Reading a minibinder interface on a Methanosarcinaceae site-specific integrase

Target, a site-specific integrase from Methanosarcinaceae (possibly one domain of it): MEKIEPIHTPDGTRILGPYELDIFRDSISKDYLTTIFDVCFWSGMRYVEVQRLHAHPEWWLKVRRTIHLPEEAQKKAKRKQLERYIHPIPPQLENVLNYFFKNKQPPSQSTWNENLLRWGERSDLDLEGLSSKTTRKSIESWMVLQGFR
Starting binder, 83 residues: MSEEEKLEEFFREELEEAFERIVREARERNLSPQQIALLIHMEWFEVRVEAAELASPGSEQLIRKLGRRFFKELKRRVEEALR

Predicted complex (target, then binder):
Amino acid sequence: MEKIEPIHTPDGTRILGPYELDIFRDSISKDYLTTIFDVCFWSGMRYVEVQRLHAHPEWWLKVRRTIHLPEEAQKKAKRKQLERYIHPIPPQLENVLNYFFKNKQPPSQSTWNENLLRWGERSDLDLEGLSSKTTRKSIESWMVLQGFR
Amino acid sequence: MSEEEKLEEFFREELEEAFERIVREARERNLSPQQIALLIHMEWFEVRVEAAELASPGSEQLIRKLGRRFFKELKRRVEEALR
Repeated sequence: MEKIEPIHTPDGTRILGPYELDIFRDSISKDYLTTIFDVCFWSGMRYVEVQRLHAHPEWWLKVRRTIHLPEEAQKKAKRKQLERYIHPIPPQLENVLNYFFKNKQPPSQSTWNENLLRWGERSDLDLEGLSSKTTRKSIESWMVLQGFR
Repeated sequence: MSEEEKLEEFFREELEEAFERIVREARERNLSPQQIALLIHMEWFEVRVEAAELASPGSEQLIRKLGRRFFKELKRRVEEALR
């Protein structure tokens, strides 16, 4: 049987192509966790930022189809932008945000990391290098390939 | 024509076009093997979205089955062509 070749960033972080994403999502154990994963993936946000977003529904500017991440939402502020906007939010993210905010909060970082490994083991994928960075790095890689080089 | 036959024909037609786009882009941009692999994934995704728009409600399992077949055949043909 042909094997799906794993894809990594240069520093070894596993990234998922869309086909692998479809398979991986089938392994997620609960709907609210699938929703959290979808928010991580389609927003390109770091996991801690997704945790903070859940605590702050007002950061979702629904009418403007925008997520506003103030300075305190971000992991580290050495960037030029002290606050950040995600605009326009993709349809895949927009479709799940109501459920995301109305359901259980994202688990701790360590629990999330354990969940990712458990879901990875349930999938039929070679997921060496899978981590909480995978969602952000994957969508970034997709955008670079489609867009500008 | 049944739903399955309609979707099978759709995936077959899209396979040829997706193959041509991938080979052309890979050569023009001198893509690495990992970039070509990701491009195959992205063509599969686009075609699956179009299949969902074509299909009757409730056809998700059929689309997933045919989509996996499409992915494997596209991958095989691209790898052969760019060997």

Site-specific integrases cut and rejoin DNA at particular sequences. The target surface considered here has two helical stretches, P18 to D26 and S141 to Q146, flanked by the loop residues E2 to H8, G17 and R149. It offers greasy and aromatic surface (I7, P18, Y19, W142, L145) beside a pair of acids, D22 and D26.

The binder is a bundle of three helices, and helix 2 supplies most of the contacts. Its L38 reaches I7, S141, W142 and L145, while M42 covers P18, W142, L145 and Q146. W44 lies against P18, Y19 and D22. Arginines R48 and R64 form salt bridges with D22, R64 also pairs with D26, and R68 on helix 3 pairs with D26 and rests on Y19.

All of this is computed, not measured: a model predicts the structures, and its score for the interface stands in for binding. Each trial is compared with the best design so far, which at first is the starting binder.

Trial 1. The substitutions are L38I + R64M. Binder L38, on helix 2, sits among target I7, S141, W142 and L145; R64, on helix 3, forms salt bridges with D22 and D26. The pair is predicted to weaken binding severely, and the best design so far stays as it was. The model finds no reliable placement for this variant, so there are no new contacts to read. Methionine cannot replace arginine's charge, which may contribute, but the two effects cannot be separated here.

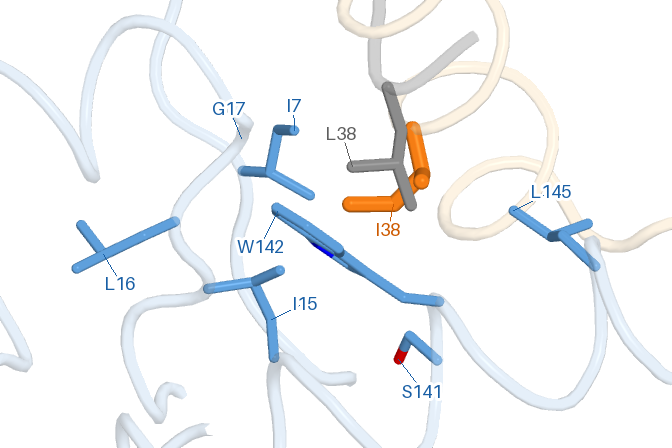
L38I in close-up, with the old side chain gray, the new one orange and target residues blue, including I7, W142 and L145. In every panel, a dashed line is a polar contact in that particular model; only those that persist from model to model count as bonds in the text.

Trial 2. Here the substitutions are Q34L + F71S. Q34, on helix 2, packs against target I7 and hydrogen-bonds to the backbone of H8, while F71, on helix 3, lies against Y19. Binding is predicted to weaken greatly, so neither change is kept. Again the variant has no dependable pose. Leucine loses glutamine's hydrogen-bonding ability and serine loses an aromatic ring; either loss could matter.

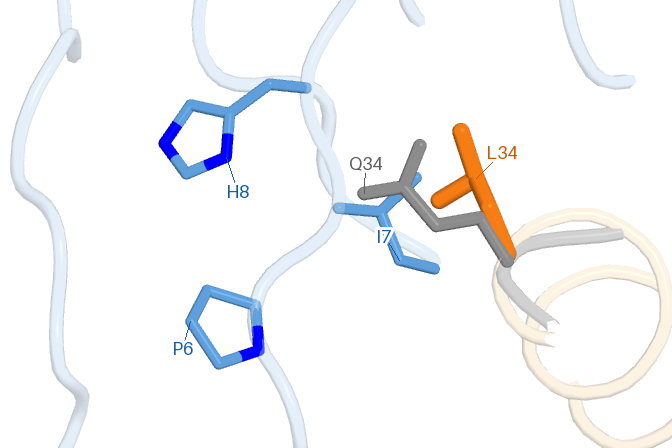
Q34L laid onto the earlier design's pose, near target P6, I7 and H8.

Trial 3. R29W acts alone, on helix 1. R29 hydrogen-bonds to the backbone of target L145 and packs on R149, although the two arginines carry like charges. The substitution is predicted to leave binding about unchanged, and R29 is retained. W29 now packs on F148 and R149, while L38 loses I7, M42 loses W142 and R68 loses its salt bridge with D26. The new aromatic contact may roughly offset what is lost.

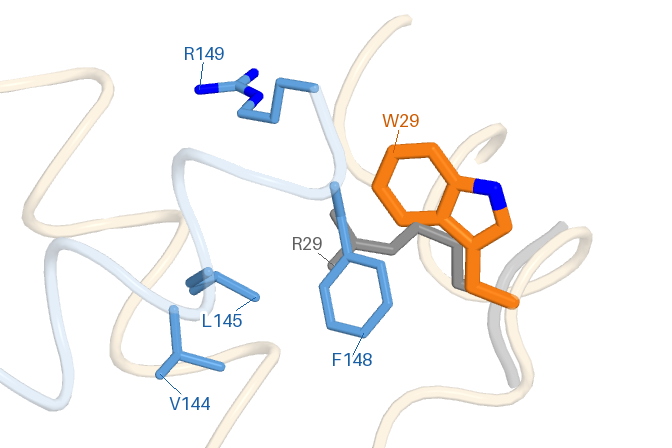
R29W beside target V144, L145, F148 and R149.

Trial 4. R64L + K72E changes two basic residues on helix 3. R64 bridges to target D22 and D26; K72 only grazes M1 and E2. Together the substitutions are predicted to weaken binding, and the best design so far is unchanged. Neither new side chain holds a lasting target contact. Elsewhere, Q34 loses its hydrogen bond to H8, and H41 loses both its hydrogen bond to Y19 and its packing there. Uncharged leucine cannot pair with the two acids, a likely part of the cost.

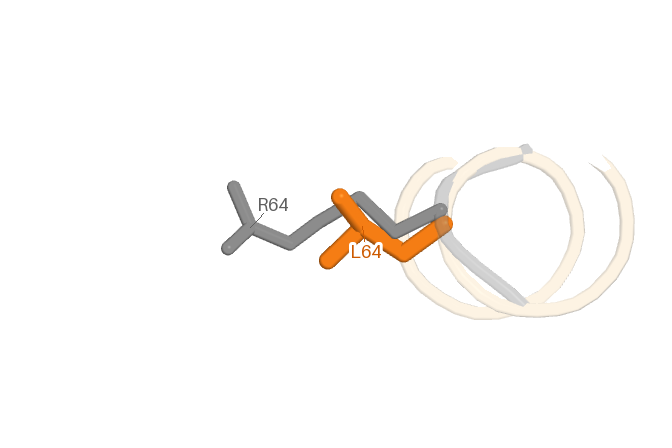
R64L, with the old binder laid onto the new pose; no target residue is close enough to be drawn.

Trial 5. F71H replaces the helix 3 phenylalanine that packs on target Y19. Predicted binding hardly moves, and F71 stays in the design. The binder shifts on the target, and H71 meets I4 instead. R29 gains a hydrogen bond to the backbone of V144, H41 reaches I7 and F45 reaches Y19, but Q34 loses both its contacts and L39 leaves L145. These gains and losses may simply balance.

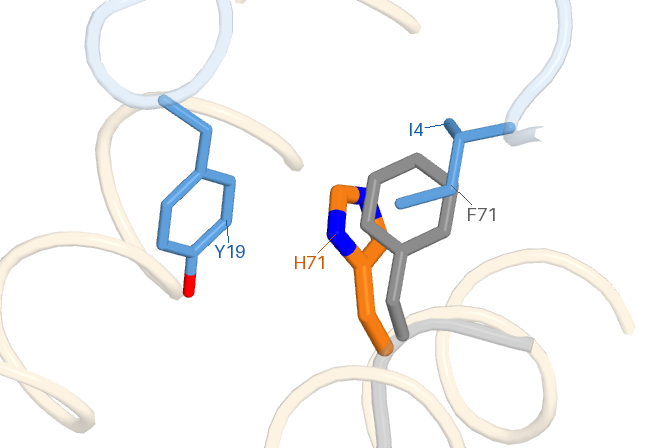
F71H, with the old binder laid onto the new pose, near target I4 and Y19.

Trial 6. F71W + E79Q returns to position 71 and adds a second helix 3 change. F71 packs on target Y19, and E79 sits near E2, another negative charge. This combination is predicted to weaken binding, so it is set aside. W71 and Q79 make no stable contact with the target. F45 and R48 both gain Y19, and R29 gains a hydrogen bond to V144's backbone, yet Q34 loses I7, L39 loses L145 and W44 loses P18. Tryptophan's extra size may be hard to place, though E79Q clouds the reading.

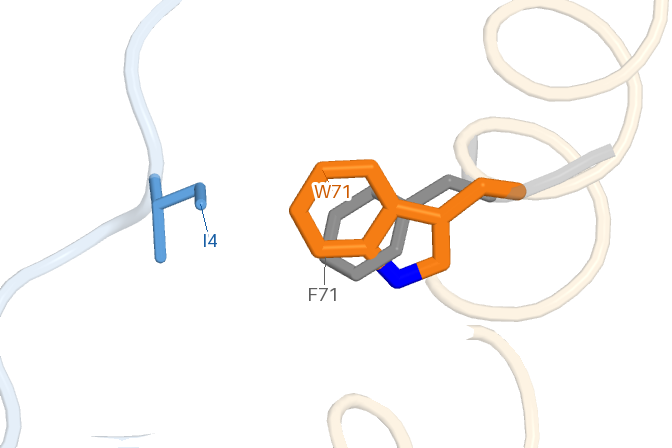
F71W, with the old binder laid onto the new pose, near target I4.

Trial 7. Q35R + R48A alters two helix 2 positions. Q35 makes only slight contact with target L145, whereas R48 forms a salt bridge with D22. The result is a large predicted weakening, and both original residues remain. No trustworthy pose emerges. Alanine has no charge to offer D22, which probably hurts, but this trial cannot exclude a cost from Q35R.

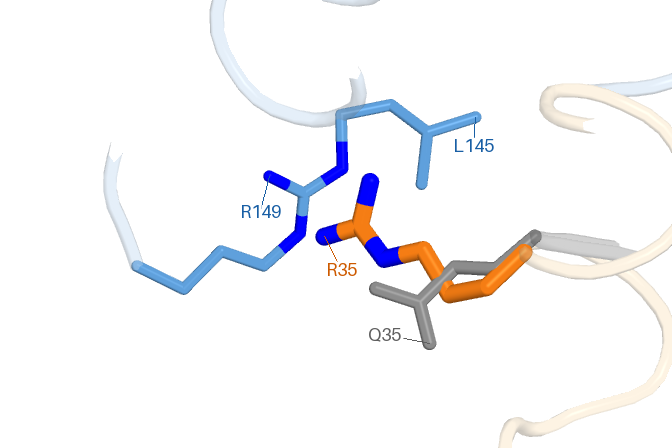
Q35R laid onto the earlier design's pose, near target L145 and R149.

Trial 8. K72Q changes a helix 3 lysine that brushes against target M1 and E2. It is predicted to make no real difference to binding, and K72 is kept. Q72 packs on E2, so contact survives without the positive charge. The charge may matter little at this edge of the interface.

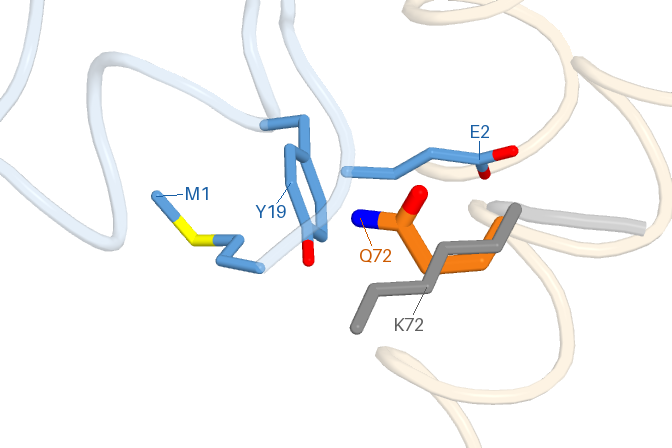
K72Q near target M1, E2 and Y19.

Trial 9. L39F + F45H makes two aromatic-related changes on helix 2. L39 packs on target L145, and F45 packs on P18. The pair is predicted to weaken binding and is not carried forward. H45 still meets P18, but F39 has only a faint contact with L145, and the pose moves. R29 gains a hydrogen bond to V144's backbone, R68 packs on E2 and K75 forms a salt bridge with E5; in return, Q34 loses its hydrogen bond to H8, and H41 loses G17 and P18. Phenylalanine's bulk may fit poorly at 39, although F45H is also in play.

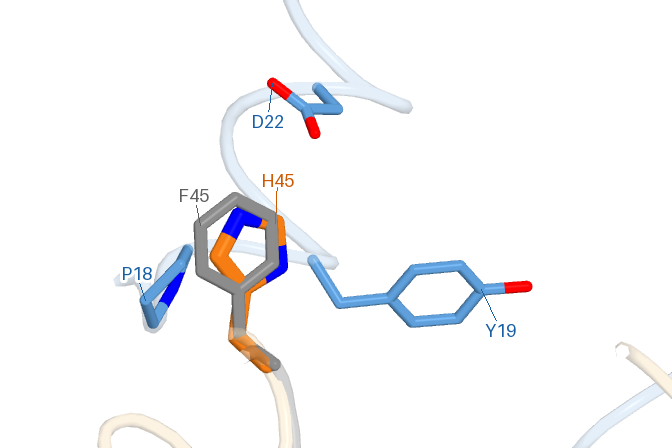
F45H, with the old binder laid onto the new pose, near target P18, Y19 and D22.

Trial 10. L31Y + A37F enlarges two side chains. L31, in the loop before helix 2, lightly touches target L145; A37, on helix 2, packs on I7. Predicted binding falls steeply, and the best design so far keeps L31 and A37. The model cannot place the variant with confidence. A large ring in place of alanine's small methyl group may crowd the surface near I7, but L31Y could share the blame.

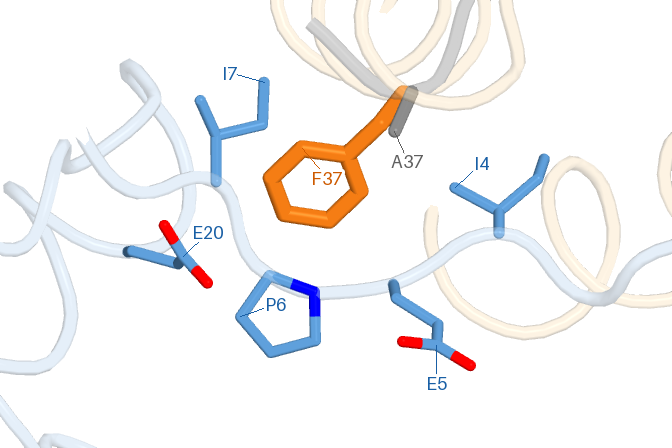
A37F near target I4, E5, P6, I7 and E20.

Trial 11. E8R + H41S joins a charge reversal on helix 1 to a smaller polar residue on helix 2. E8 has no settled target contact. H41 packs on target G17, P18, Y19 and E20 and hydrogen-bonds to the backbone of Y19. Together they are predicted to strengthen binding, so both are carried forward. R8 still makes no settled contact, while S41 keeps G17 and the hydrogen bond but gives up the other packing. Serine's small size may suit this spot, but the contacts do not explain the gain, and E8R's share is unknown.

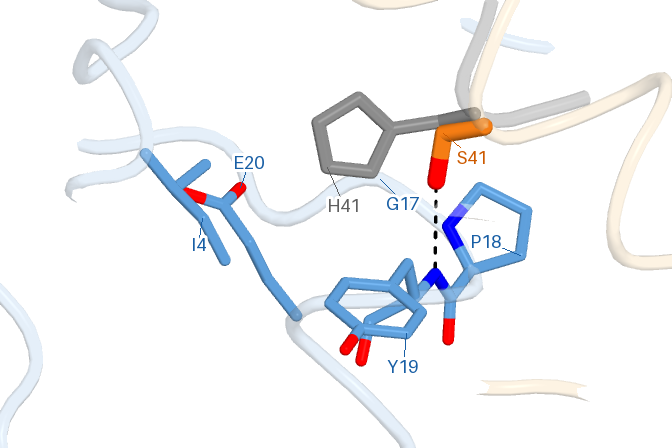
H41S near target I4, G17, P18, Y19 and E20.

Trial 12. From this new best design, R68D + F71M changes two helix 3 residues. R68 now pairs with both target D22 and D26 and packs on Y19, which F71 also touches. Binding is predicted to weaken drastically, so R68 and F71 stay. The variant lacks a credible pose. Aspartate would bring a negative charge towards two acids, a plausible source of repulsion, though F71M is not isolated.

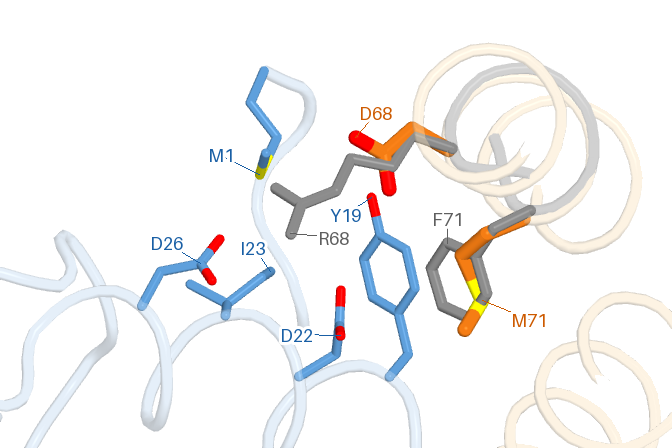
R68D + F71M laid onto the earlier design's pose, near target Y19, D22 and D26.

Trial 13. W44K stands alone on helix 2, where W44 packs on target P18, Y19 and D22. The predicted loss of binding is large, and the tryptophan is retained. With lysine the model offers no convincing pose. Lysine's positive charge might suit D22, but it lacks the broad aromatic surface that tryptophan presents to P18 and Y19, which probably matters more.

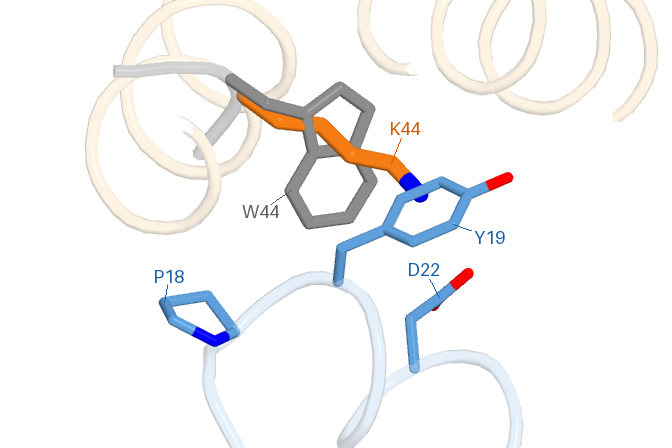
W44K laid onto the earlier design's pose, near target P18, Y19 and D22.

Trial 14. L38I is now tested by itself. In the current design, helix 2's L38 packs on target S141, W142 and L145. This substitution alone is predicted to weaken binding greatly, and L38 remains. Once more, no firm pose is found. Leucine and isoleucine are equally greasy and equal in size, so the difference probably lies in side-chain shape.

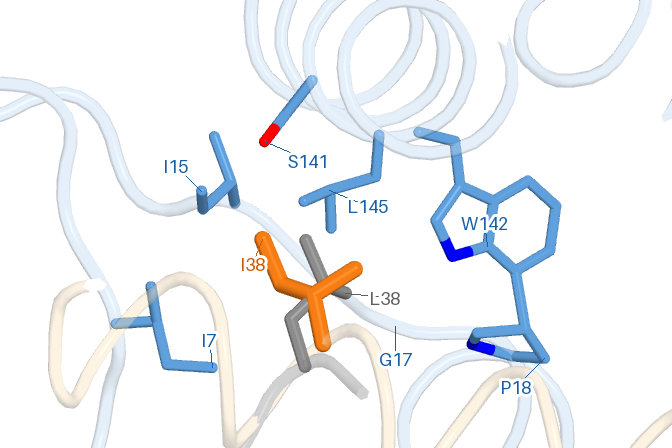
L38I near target I7, S141, W142 and L145.

Trial 15. L39I makes the same kind of exchange one position along helix 2, where L39 packs on target L145. It is predicted to weaken binding and is not adopted. I39 still packs on L145, and F71 gains I4. However, R29 loses its hydrogen bond to L145's backbone, L31 loses L145 and L38 loses W142. The altered side-chain shape may disturb the neighbors even though its own contact survives.

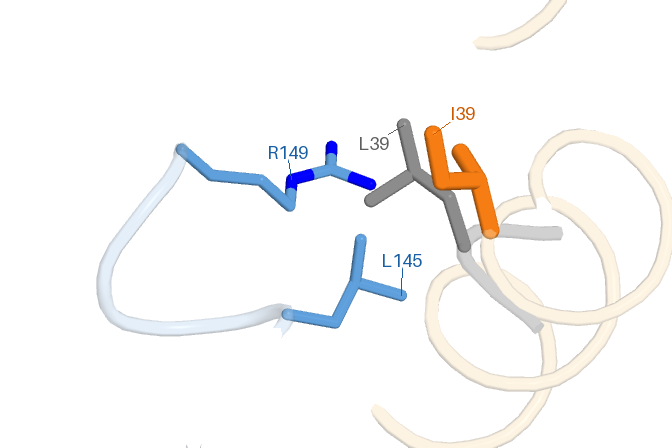
L39I near target L145 and R149.

Trial 16. R48F removes the helix 2 arginine that forms a salt bridge with target D22. On its own, it is predicted to weaken binding severely, so R48 stays in place. F48 finds no lasting partner on the target, although binder F45 gains packing on target W42. The loss of a positive charge opposite D22 is the likeliest reason, and it also fits the earlier result with R48A.

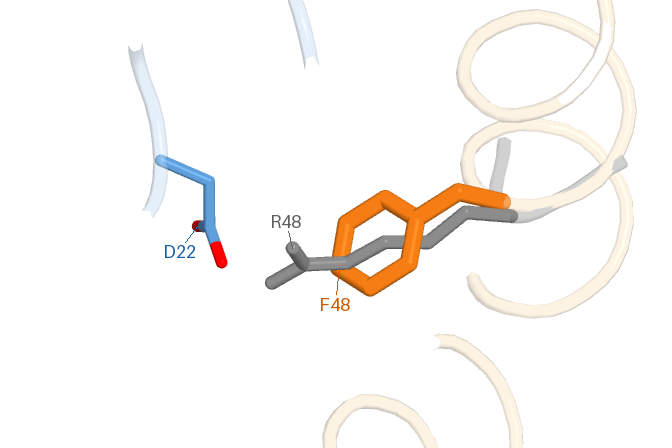
R48F near target D22.

Trial 17. Q34D + S41N changes two polar residues on helix 2. Q34 packs on target I7 and hydrogen-bonds to H8's backbone; S41 packs on G17 and hydrogen-bonds to Y19's backbone. The combination is predicted to weaken binding, leaving the best design so far intact. D34 keeps the hydrogen bond and packs on H8 but loses I7. N41 adds packing on P18 and Y19 and a hydrogen bond to E20's backbone. A37 gains I7, L31 loses L145, and E79 comes near E5, a like charge. More contacts at 41 do not rescue the design, and the contacts do not show which substitution costs more.

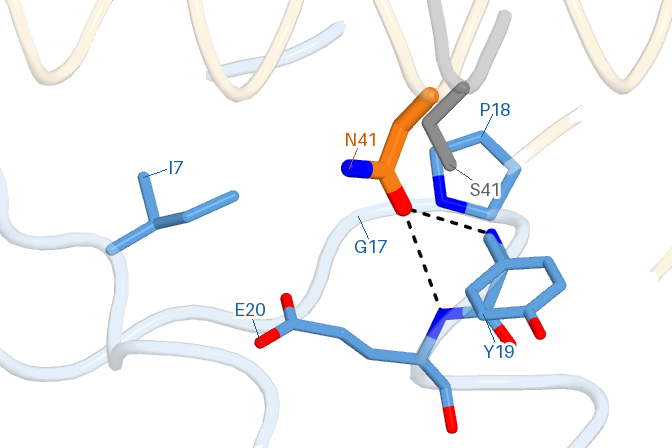
S41N near target I7, G17, P18, Y19 and E20.

Trial 18. Q34E + L39F revisits two helix 2 positions. Q34 touches target I7 and hydrogen-bonds to H8's backbone, while L39 packs on L145. The pair is predicted to weaken binding greatly, and neither change is kept. E34 still packs on I7 but loses the hydrogen bond; F39 still packs on L145; R68 loses its salt bridge with D22. Glutamate's negative charge may be unwelcome near the target's acidic E5, but L39F prevents a clean verdict.

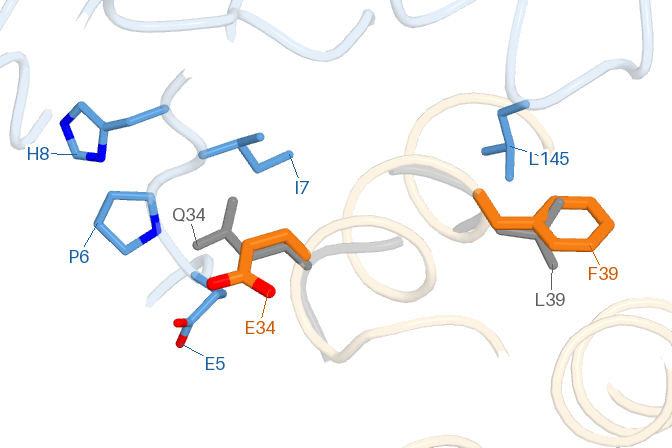
Q34E + L39F near target E5, I7, H8 and L145.

Trial 19. F45A trims a helix 2 phenylalanine that packs on target P18. By itself it is predicted to strengthen binding, and it joins E8R and H41S in the best design so far. A45 still packs on P18, so the large ring seems unnecessary for that contact. R29 again lies close to R149, a like-charge approach that would not explain the gain.

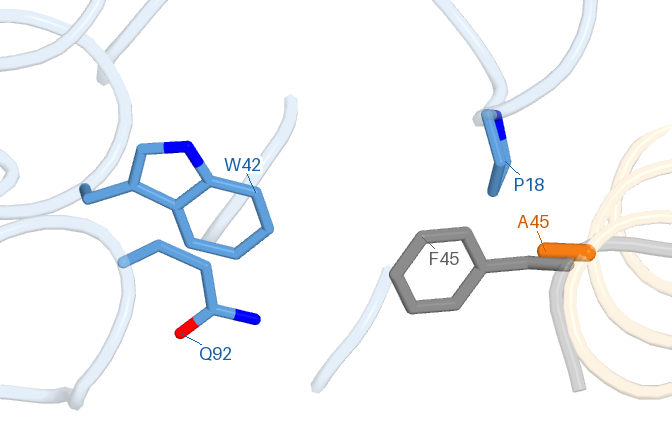
F45A near target P18, W42 and Q92.

That trial closes the series. The overall best design is the starting binder with E8R, H41S and F45A, and its binding is predicted to be far stronger than the starting design's.

Best design: MSEEEKLREFFREELEEAFERIVREARERNLSPQQIALLISMEWAEVRVEAAELASPGSEQLIRKLGRRFFKELKRRVEEALR

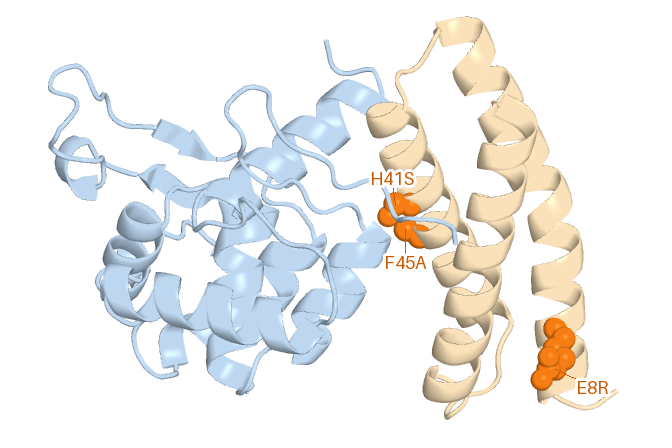
The whole complex, with the target pale blue, the binder pale orange and the side chains that differ from the starting design as orange spheres.

What does this target want from a binder? The predictions favor a helix that lays leucines and a tryptophan along the greasy surface, backed by arginines facing the acids. L38 is the clearest case: even isoleucine is poorly tolerated, alone or in company. L39 also favors leucine, since isoleucine alone is predicted to weaken binding and both phenylalanine trials, each with a partner, do too. W44 should stay broad and aromatic against P18 and Y19; lysine is a poor substitute.

Opposite D22 and D26, positive charge is favored. The evidence is firmest at R48, where phenylalanine alone is costly and alanine fares badly in a pair. R64 and R68 point the same way, but only through paired substitutions, so their individual weight is uncertain. Avoid neutral residues at 48, and be wary of losing or reversing charge at 64 and 68.

Small side chains appear to suit positions 41 and 45. Alanine at 45 has direct support, while serine at 41 arrived with E8R. Keeping alanine at 37 is prudent, as is keeping glutamine at 34, where leucine, aspartate and glutamate all appear in weakened pairs. Positions 29, 71 and 72 are more forgiving of at least one single change: R29W, F71H and K72Q each leave predicted binding about level. That tolerance is specific to those substitutions and is not a license for any residue there.

The broader lesson is that counting contacts is not enough. Some favorable substitutions here give up packing or merely preserve it, and some unfavorable ones add contacts. What the predictions favor is side chains whose shape, size and charge suit their particular neighbors.